User: The target is an archaeal HicA family toxin from a type II toxin-antitoxin system. The site mixes greasy side chains with lysines, a glutamate and a glutamine, so a nanobody has to cover hydrocarbon while accommodating charged and polar groups. How does this one go about it?

Target: MSLKNLKSKRVLKAFLKMGFEIKAQKGTHVIITGFIKGERKTFPIPIHHEIISIGTINAILKRQANISKEEFFKYY

Starting nanobody: QVQLQESGGGLVQAGGSLRLSCAASGSISGIDFMTWYRQAPGKQREWVATMFSDGSTIYASSVEGRFTLSRDNAKNTVYLQMNSLKPEDTAVYYCNLWKGGDGYWGQGTQVTVSS

Predicted complex (target, then binder):
């Protein structure tokens, strides 16, 4: 599956389905916290634009959550 | 400081409906977002639904099409309308409200769906 044209609120939903919880809203971003491989991860998800940029989703998956896109797409 | 009180839980047969209320002690017109979570015995708390400050909503796949969020600013209350209830919806339901960077939780209301 491609990381192009992903919907921002659907990305947020995917993490909530993984067991993440919303911790705060800061402007156009929602801060979420949860566990990946036993490690707590806390990071922002932009919800302002309908489509999340490919650079942003790459950073979320590789740098913030540290999960593969294959694993992520099980929840998207 | 905001205090939240859930109500509207109870025992209902499968296929039935309940409306949960989350009443706040102060104004909800300036909230950042509101979320319902639920926790069944022996399970981790799970996300159910969120209403954002712009009024948009998202729902867990297990409840989408059956549950609906709404709010009444005059009564400082948020509602979760639960239709077509299933035994797997049995849980304690918690409302969580975020305002000004602070999070508030209710004490929960029990929903039990019998087959």
């Amino acid at each position: 599956m491609s990381l192009k044209n992903l919907k921002s609120k659907r990305v947020l939903k995917a993490f909530l389905k993984m067991g993440f919880e919303i911790k705060a809203q800061k402007g156009t971003h929602v801060i979420i916290t949860g566990f990946i491989k036993g490690e707590r991860k806390t990071f922002p998800i932009p919800i302002h634009h309908e489509i999340i940029s490919i650079g942003t989703i790459n950073a979320i998956l590789k740098r913030q959550a540290n999960i593969s896109k294959e694993e992520f797409f099980k929840y998207y | 400081q905001v205090q939240l009180q859930e109500s509207g839980g109870g025992l209902v047969q499968a296929g039935g409906s309940l409306r949960l209320s989350c009443a706040a002690s102060g104004s909800i017109s300036g909230i950042d977002f509101m979320t319902w979570y639920r926790q069944a015995p022996g399970k981790q708390r799970e996300w159910v639904a969120t209403m954002f400050s712009d009024g948009s909503t998202i729902y867990a796949s297990s409840v989408e099409g059956r549950f609906t969020l709404s709010r009444d600013n005059a009564k400082n209350t948020v509602y979760l309308q639960m239709n077509s209830l299933k035994p797997e919806d049995t849980a304690v339901y918690y409302c969580n409200l975020w305002k000004g960077g602070d999070g508030y939780w209710g004490q929960g209301t029990q929903v039990t769906v019998s087959s």

Advisor: All structures and binding outcomes here are computed, not measured. Numbering is sequential along each chain, without an antibody scheme.

The nanobody spans a helix and a strand. Its Trp47, Phe52 and Ile58 cover the target's helix, which carries Lys9, Leu12, Lys13 and Leu16. Its Tyr37, Phe33, Thr50 and Trp98 follow the target's strand from Glu21 to Gln25. Framework residues Arg45 and Glu64 form salt bridges with target Glu21 and Lys13, respectively. This design is the initial parent sequence.

User: What does F33Y+W98Y do?

Advisor: Predicted affinity is lower. In the parent, Phe33 in CDR1 rests against target Ile22, Ala24 and Gln25, and Trp98 in CDR3 against target Lys23. The mutant adds a hydroxyl to one ring and shrinks the other, but it has no reliable pose to show which matters.

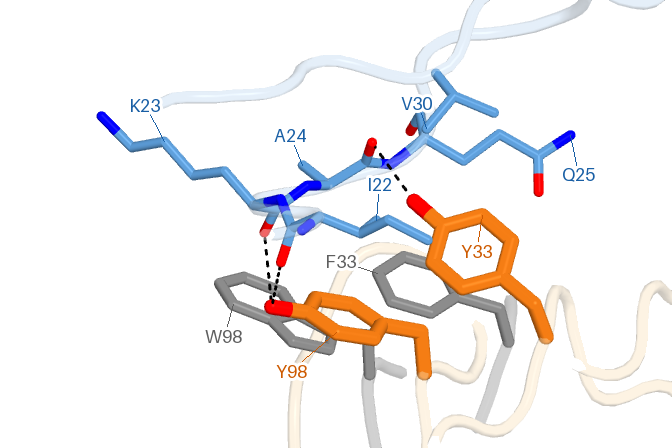
F33Y+W98Y beside target Ile22, Lys23, Ala24 and Gln25, with old side chains gray, new ones orange and target residues blue. Dashes in these pictures mark polar contacts in a single prediction; the discussion ignores those that don't recur across predictions.

User: And S53H+I58Y+W98E?

Advisor: This mutant also has lower predicted affinity. In CDR2, Ser53 only grazes target Gln25, while Ile58 sits against target Leu12 and Lys13. Glu98 could in principle pair with target Lys23, but it gives up the broad tryptophan ring. The new contacts are uncertain.

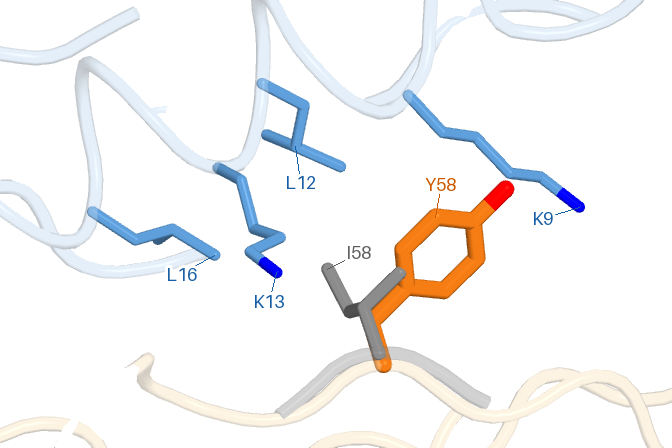
I58Y laid onto the parent's pose, near target Lys9, Leu12, Lys13 and Leu16.

User: How about I58S+W98L?

Advisor: Predicted affinity drops, and no dependable binding arrangement emerges. Both mutations remove hydrocarbon, at target Leu12 and Lys13 on one side and Lys23 on the other. Lost coverage is a plausible cause, since a lysine's long stem is itself a greasy surface.

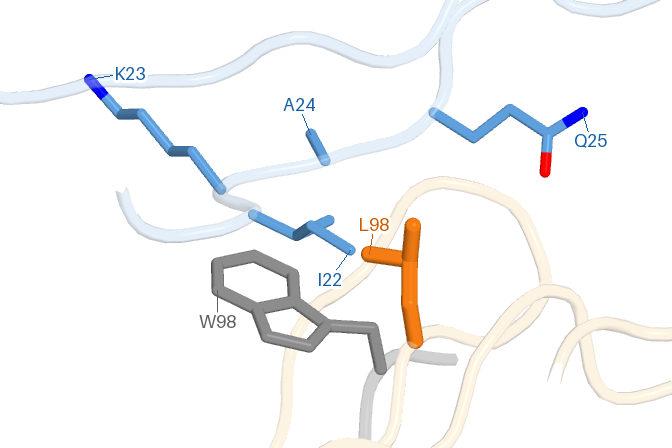
W98L beside target Ile22, Lys23, Ala24 and Gln25.

User: What about T50M+D54N?

Advisor: The prediction is for lower affinity. Thr50 in CDR2 contacts target Ile22, and Asp54 just brushes target Lys9. The longer methionine may crowd that spot, though the mutant's placement is too uncertain to tell. The starting design remains the parent sequence.

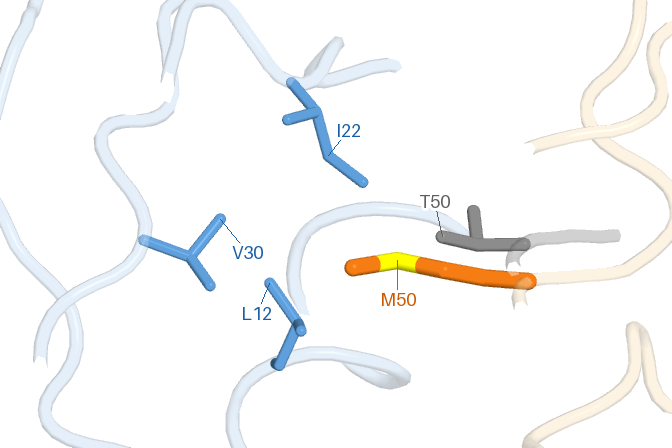
T50M near target Leu12, Ile22 and Val30.

User: What happens with F52L+I58L?

Advisor: Predicted affinity is much higher, and this becomes the parent sequence. Leu52 keeps the phenylalanine's contacts with target Lys9 and Leu12 but lets go of Ile47. Leu58 holds target Leu12 and releases Lys13. Nearby, binder Ser53 gains a hydrogen bond to target Gln25. The leucines may let CDR2 settle more comfortably, but neither can be credited alone.

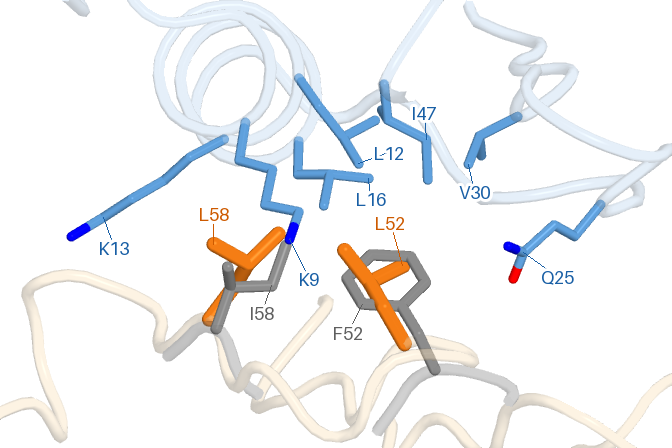
F52L+I58L among target Lys9, Leu12, Lys13, Leu16, Gln25, Val30 and Ile47.

User: From there, L58Y+Y59A?

Advisor: Predicted affinity falls sharply. A bulky, polar-tipped ring replaces the leucine at target Leu12, while neighboring Tyr59, only lightly in touch with target Lys13, loses its ring. Either could unsettle this end of CDR2, and the model finds no convincing placement.

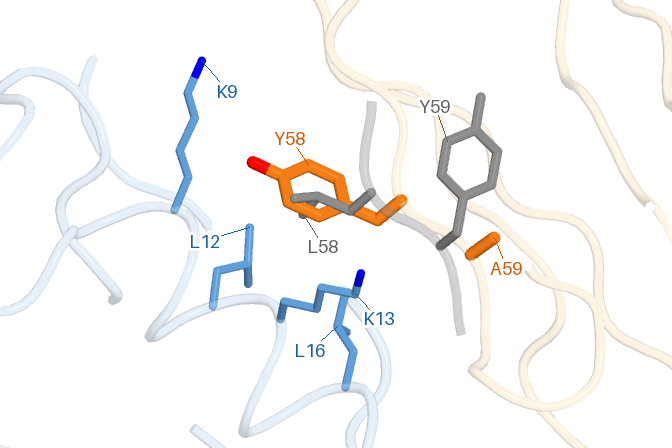
L58Y+Y59A near target Lys9, Leu12, Lys13 and Leu16.

User: And L58A+Y59M at the same positions?

Advisor: Again, predicted affinity is much lower. Ala58 touches target Lys13 instead of Leu12, and Met59 makes no lasting contact. Elsewhere, binder Phe33 loses target Ala24, Thr50 loses target Ile22, and Ser53 loses its hydrogen bond to target Gln25. This suggests that changes at the helix can loosen the hold on the strand.

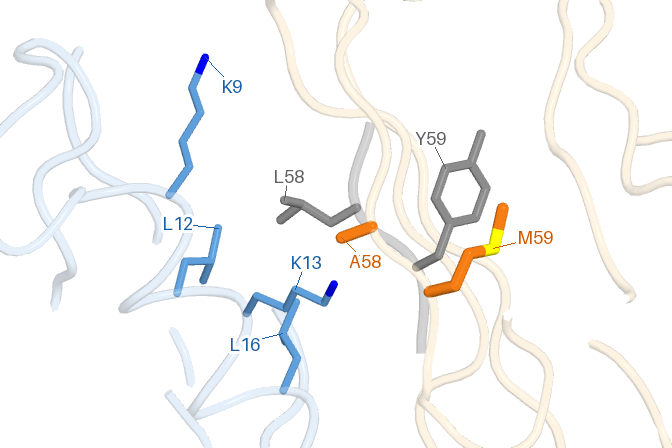
L58A+Y59M near target Lys9, Leu12, Lys13 and Leu16.

User: What does L58F+N96H give?

Advisor: Lower predicted affinity, with a shifted pose. Phe58 lies against target Leu16 and Lys17, farther along the helix than Leu12. In CDR3, Asn96 has only a glancing contact with target Ile22, whereas His96 hydrogen-bonds to target Gln25. In exchange, binder Leu52 leaves target Lys9 and Leu12, and Phe33 leaves target Gln25.

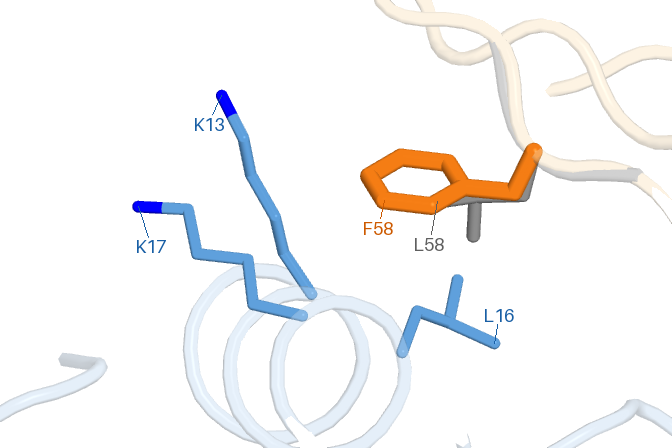
L58F with the old binder laid onto the new pose, near target Lys13, Leu16 and Lys17.

User: How does I28T+D54N+S56N fare?

Advisor: Its predicted affinity is higher, making it the new parent sequence. Position 28 in CDR1 has no stable target contact either way. Asp54's salt bridge and Ser56's hydrogen bond to target Lys9 both disappear, as do the contacts of binder Leu52, Phe33 and Tyr37 with target Lys9, Gln25 and Glu21, respectively. However, Leu58 now reaches target Lys9 and Lys13, and Tyr37 hydrogen-bonds to the backbone of target Phe20.

Exposed polar pairs compete with water, so losing them may cost little. D54N also appears in the unfavorable T50M mutant, so its own effect is unresolved.

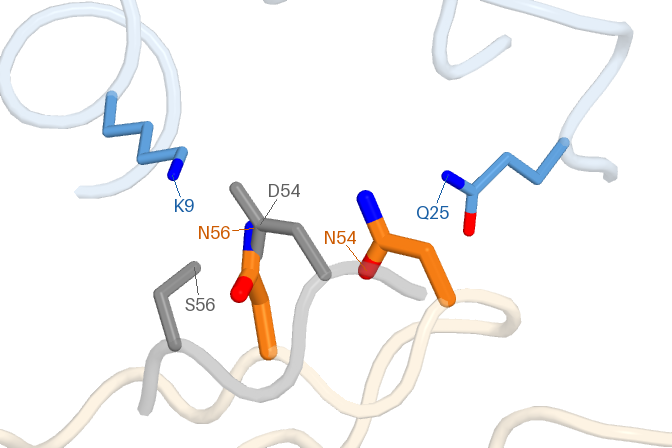
S56N and D54N near target Lys9 and Gln25.

User: What about Y59R+N96F?

Advisor: Predicted affinity is far lower, with no trustworthy pose. In this parent, Tyr59's backbone hydrogen-bonds to target Lys13, and Asn96 to target Glu21. Phenylalanine's side chain cannot supply that second bond, and arginine adds positive charge toward a lysine-rich helix.

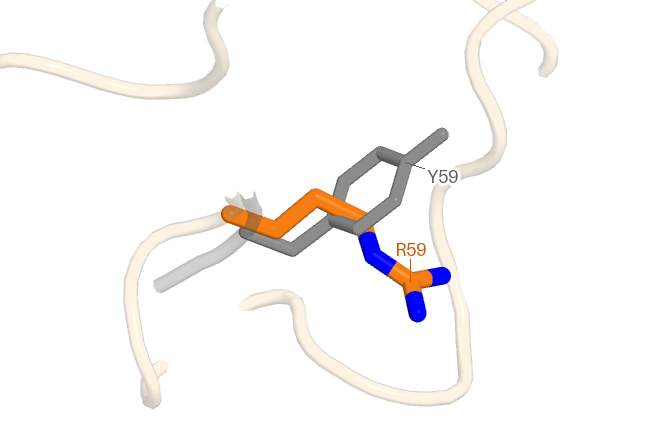
Y59R, with no target residue close enough to be drawn.

User: And L52P+L58F?

Advisor: There is a large drop in predicted affinity. Leu52 now lies against target Gln25, and Leu58 spans target Lys9, Leu12 and Lys13. Proline constrains the backbone and phenylalanine needs more room, so either might distort CDR2, but the mutant's contacts cannot be established.

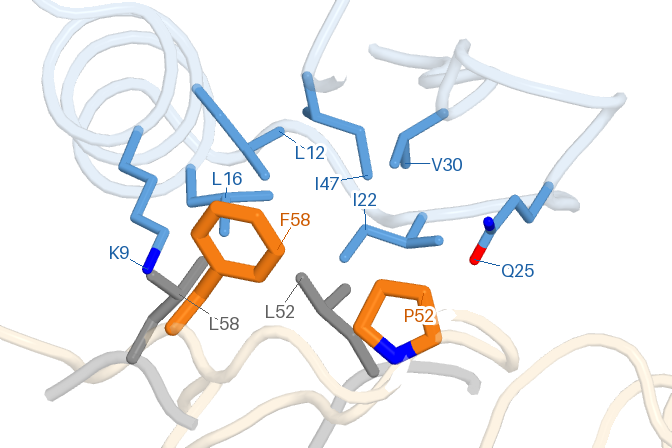
L58F and L52P near target Lys9, Leu12, Leu16, Ile22, Gln25, Val30 and Ile47.

User: What comes of S53Q+N54L+W98R?

Advisor: Much lower predicted affinity. The parent's Trp98 hydrogen-bonds to target Glu21 and covers Glu21, Ile22, Lys23 and Thr33. Arg98 trades that for a salt bridge to Glu21 and a hydrogen bond to Ile22's backbone. Gln53 keeps the backbone bond to target Gln25 but loses serine's side-chain bond, and Leu54 loses a faint touch there.

Binder Glu64 gains a salt bridge to target Lys13, while Tyr37 loses target Phe20 and Trp105 loses target Glu21. The new charge pairs seem a poor substitute for a broad ring, a reading consistent with the other Trp98 mutants.

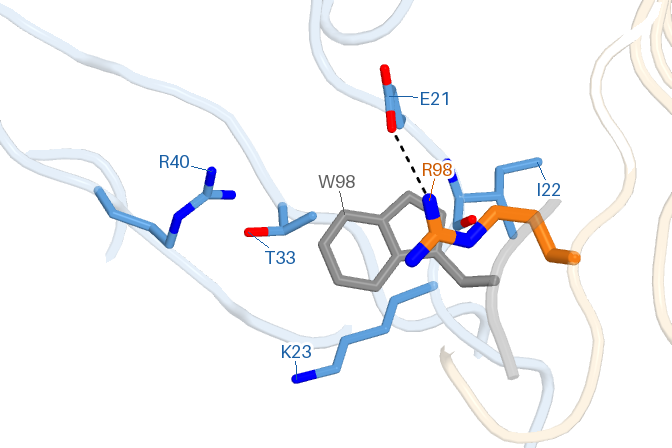
W98R among target Glu21, Ile22, Lys23, Thr33 and Arg40.

User: How about F33M+L52N+L58V?

Advisor: Predicted affinity is far below the parent's, and the pose is unresolved. The mutant removes the ring over target Ile22 and Ala24, puts an amide beside target Gln25, and shortens the side chain reaching target Leu12. Together these probably thin the nonpolar coverage.

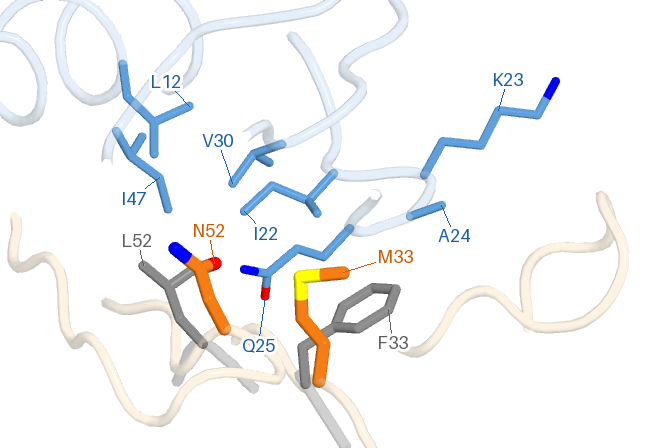
F33M and L52N near target Leu12, Ile22, Lys23, Ala24, Gln25, Val30 and Ile47.

User: And N54L+N96E?

Advisor: Predicted affinity declines steeply. Asn54 is marginal, skimming target Gln25, but Asn96 hydrogen-bonds to target Glu21. Like phenylalanine, glutamate cannot normally donate that bond, and it also brings a like charge. That remains an inference, as no clear pose forms.

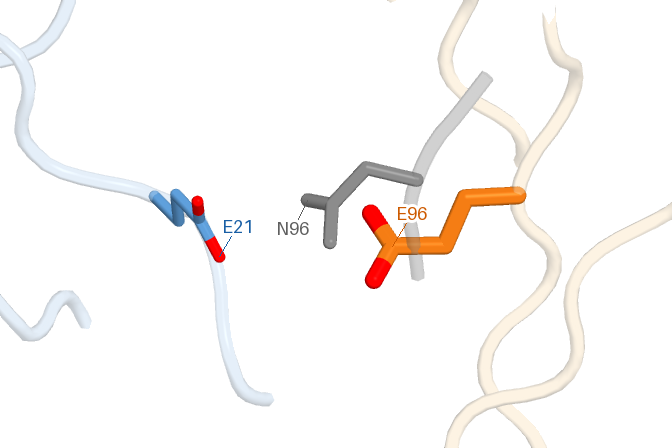
N96E beside target Glu21.

User: What does S53V+G101Q do?

Advisor: Predicted affinity rises, and this mutant becomes the parent sequence. Val53 gives up serine's side-chain hydrogen bond to target Gln25 but keeps the backbone bond and stays nestled against it. In CDR3, Gln101 hydrogen-bonds to target Lys23, which glycine hardly reaches. Binder Phe33 also gains contact with that lysine. Holding both its stem and its tip may help, though the mutations are not tested separately.

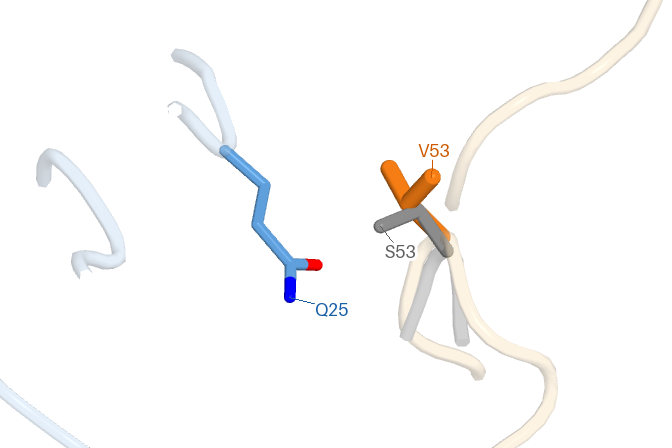
S53V beside target Gln25.

User: What about F33L+T35A+L52F?

Advisor: Predicted affinity is essentially unchanged, so the parent sequence stays. Leu33 keeps target Ile22 and Lys23 but loses Ala24, and Ala35 loses threonine's slight touch on target Ile22. Phe52 presses against target Ile22, Ala24, Gln25 and Val30, where leucine's contacts are only faint.

Binder Val53 leaves target Gln25, Trp47 gains target Ile22, and Tyr37 moves from target Phe20 to Glu21 and Ile22. The larger residue at 52 may offset the smaller one at 33.

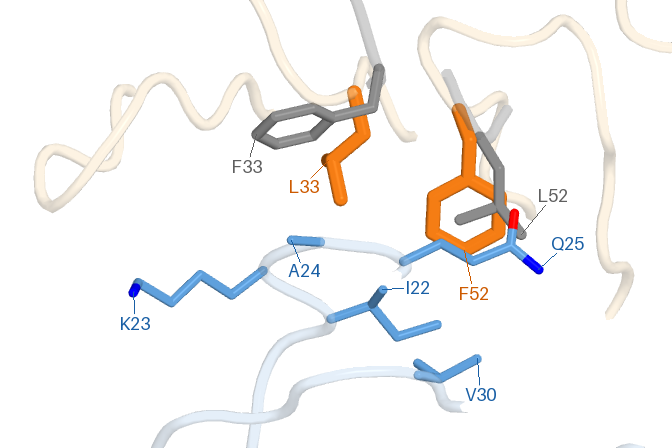
F33L and L52F with the old binder laid onto the new pose, near target Ile22, Lys23, Ala24, Gln25 and Val30.

User: And T35I+L58I+G100D?

Advisor: Predicted affinity is much lower, without a credible pose. Thr35 and Gly100 sit at the fringes of target Ile22 and Lys23, respectively, and both grow. Isoleucine at 58 branches closer to the backbone than leucine and may fit target Lys9, Leu12 and Lys13 less well. Any of the three could be responsible.

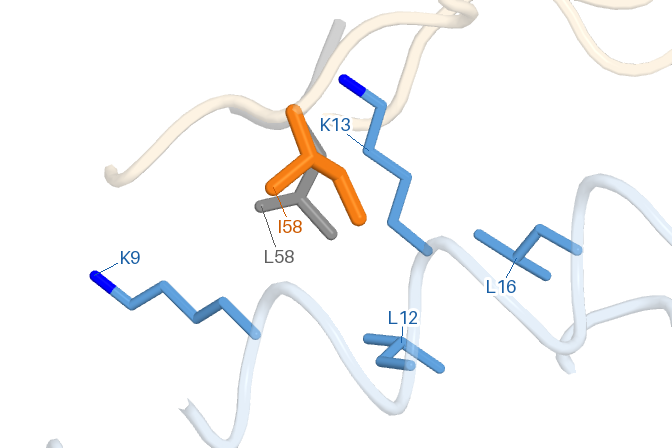
L58I near target Lys9, Leu12, Lys13 and Leu16.

User: How does F33Y+L58M compare?

Advisor: It has lower predicted affinity. Tyr33 keeps the contacts with target Ile22, Lys23 and Ala24 and adds a hydrogen bond to Lys23's backbone. Met58 retains target Leu12 and Lys13 but loses Lys9. The extra bond may not repay the hydroxyl's loss of water, or methionine may fit the helix less snugly.

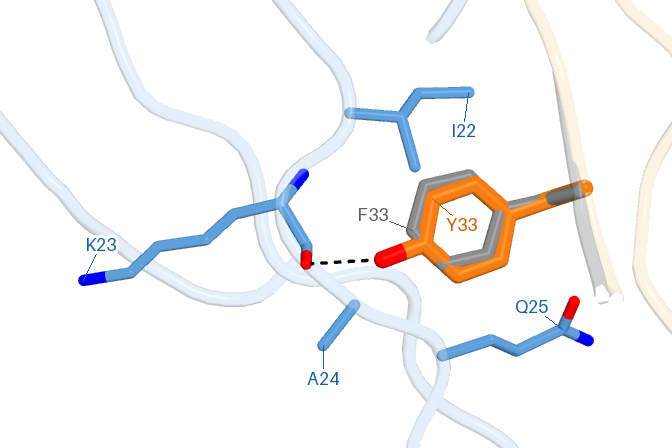
F33Y beside target Ile22, Lys23, Ala24 and Gln25.

User: Which design is best overall?

Advisor: The one carrying I28T+F52L+S53V+D54N+S56N+I58L+G101Q. Its predicted affinity is much higher than the starting design's, and its interface is modelled with confidence.

Its sequence: QVQLQESGGGLVQAGGSLRLSCAASGSTSGIDFMTWYRQAPGKQREWVATMLVNGNTLYASSVEGRFTLSRDNAKNTVYLQMNSLKPEDTAVYYCNLWKGQDGYWGQGTQVTVSS

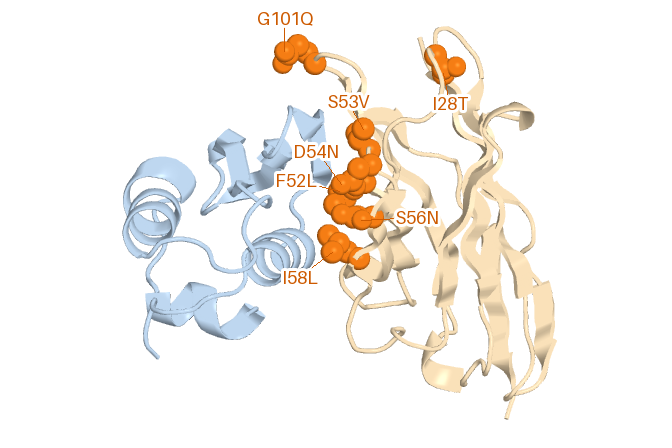
The whole final complex, with the target pale blue, the binder pale orange and side chains that differ from the start as orange spheres.

User: So what does this target want from a binder?

Advisor: The predictions favor nonpolar coverage of both helix and strand, edged with hydrogen bonds from uncharged groups. On the helix, that means binder Leu58 across target Lys9, Leu12 and Lys13, Trp47 over target Lys13, Leu16 and Lys17, and Tyr59's backbone bonded to target Lys13.

On the strand, they favor binder Trp98 spread over target Glu21 to Lys23 and Thr33, with Trp105 alongside Glu21, and Phe33 and compact Thr50 at target Ile22. Binder Tyr37, Asn96, Gln101 and the Val53 backbone hydrogen-bond to target Phe20, Glu21, Lys23 and Gln25, respectively. Position 52 suits a hydrophobic residue, with phenylalanine tolerated alongside smaller residues at 33 and 35.

They disfavor replacing Leu58, Tyr59, Asn96 or Trp98, and trading broad contact for salt bridges. Since every mutant combines mutations, these are patterns across designs, and no single position's effect is isolated.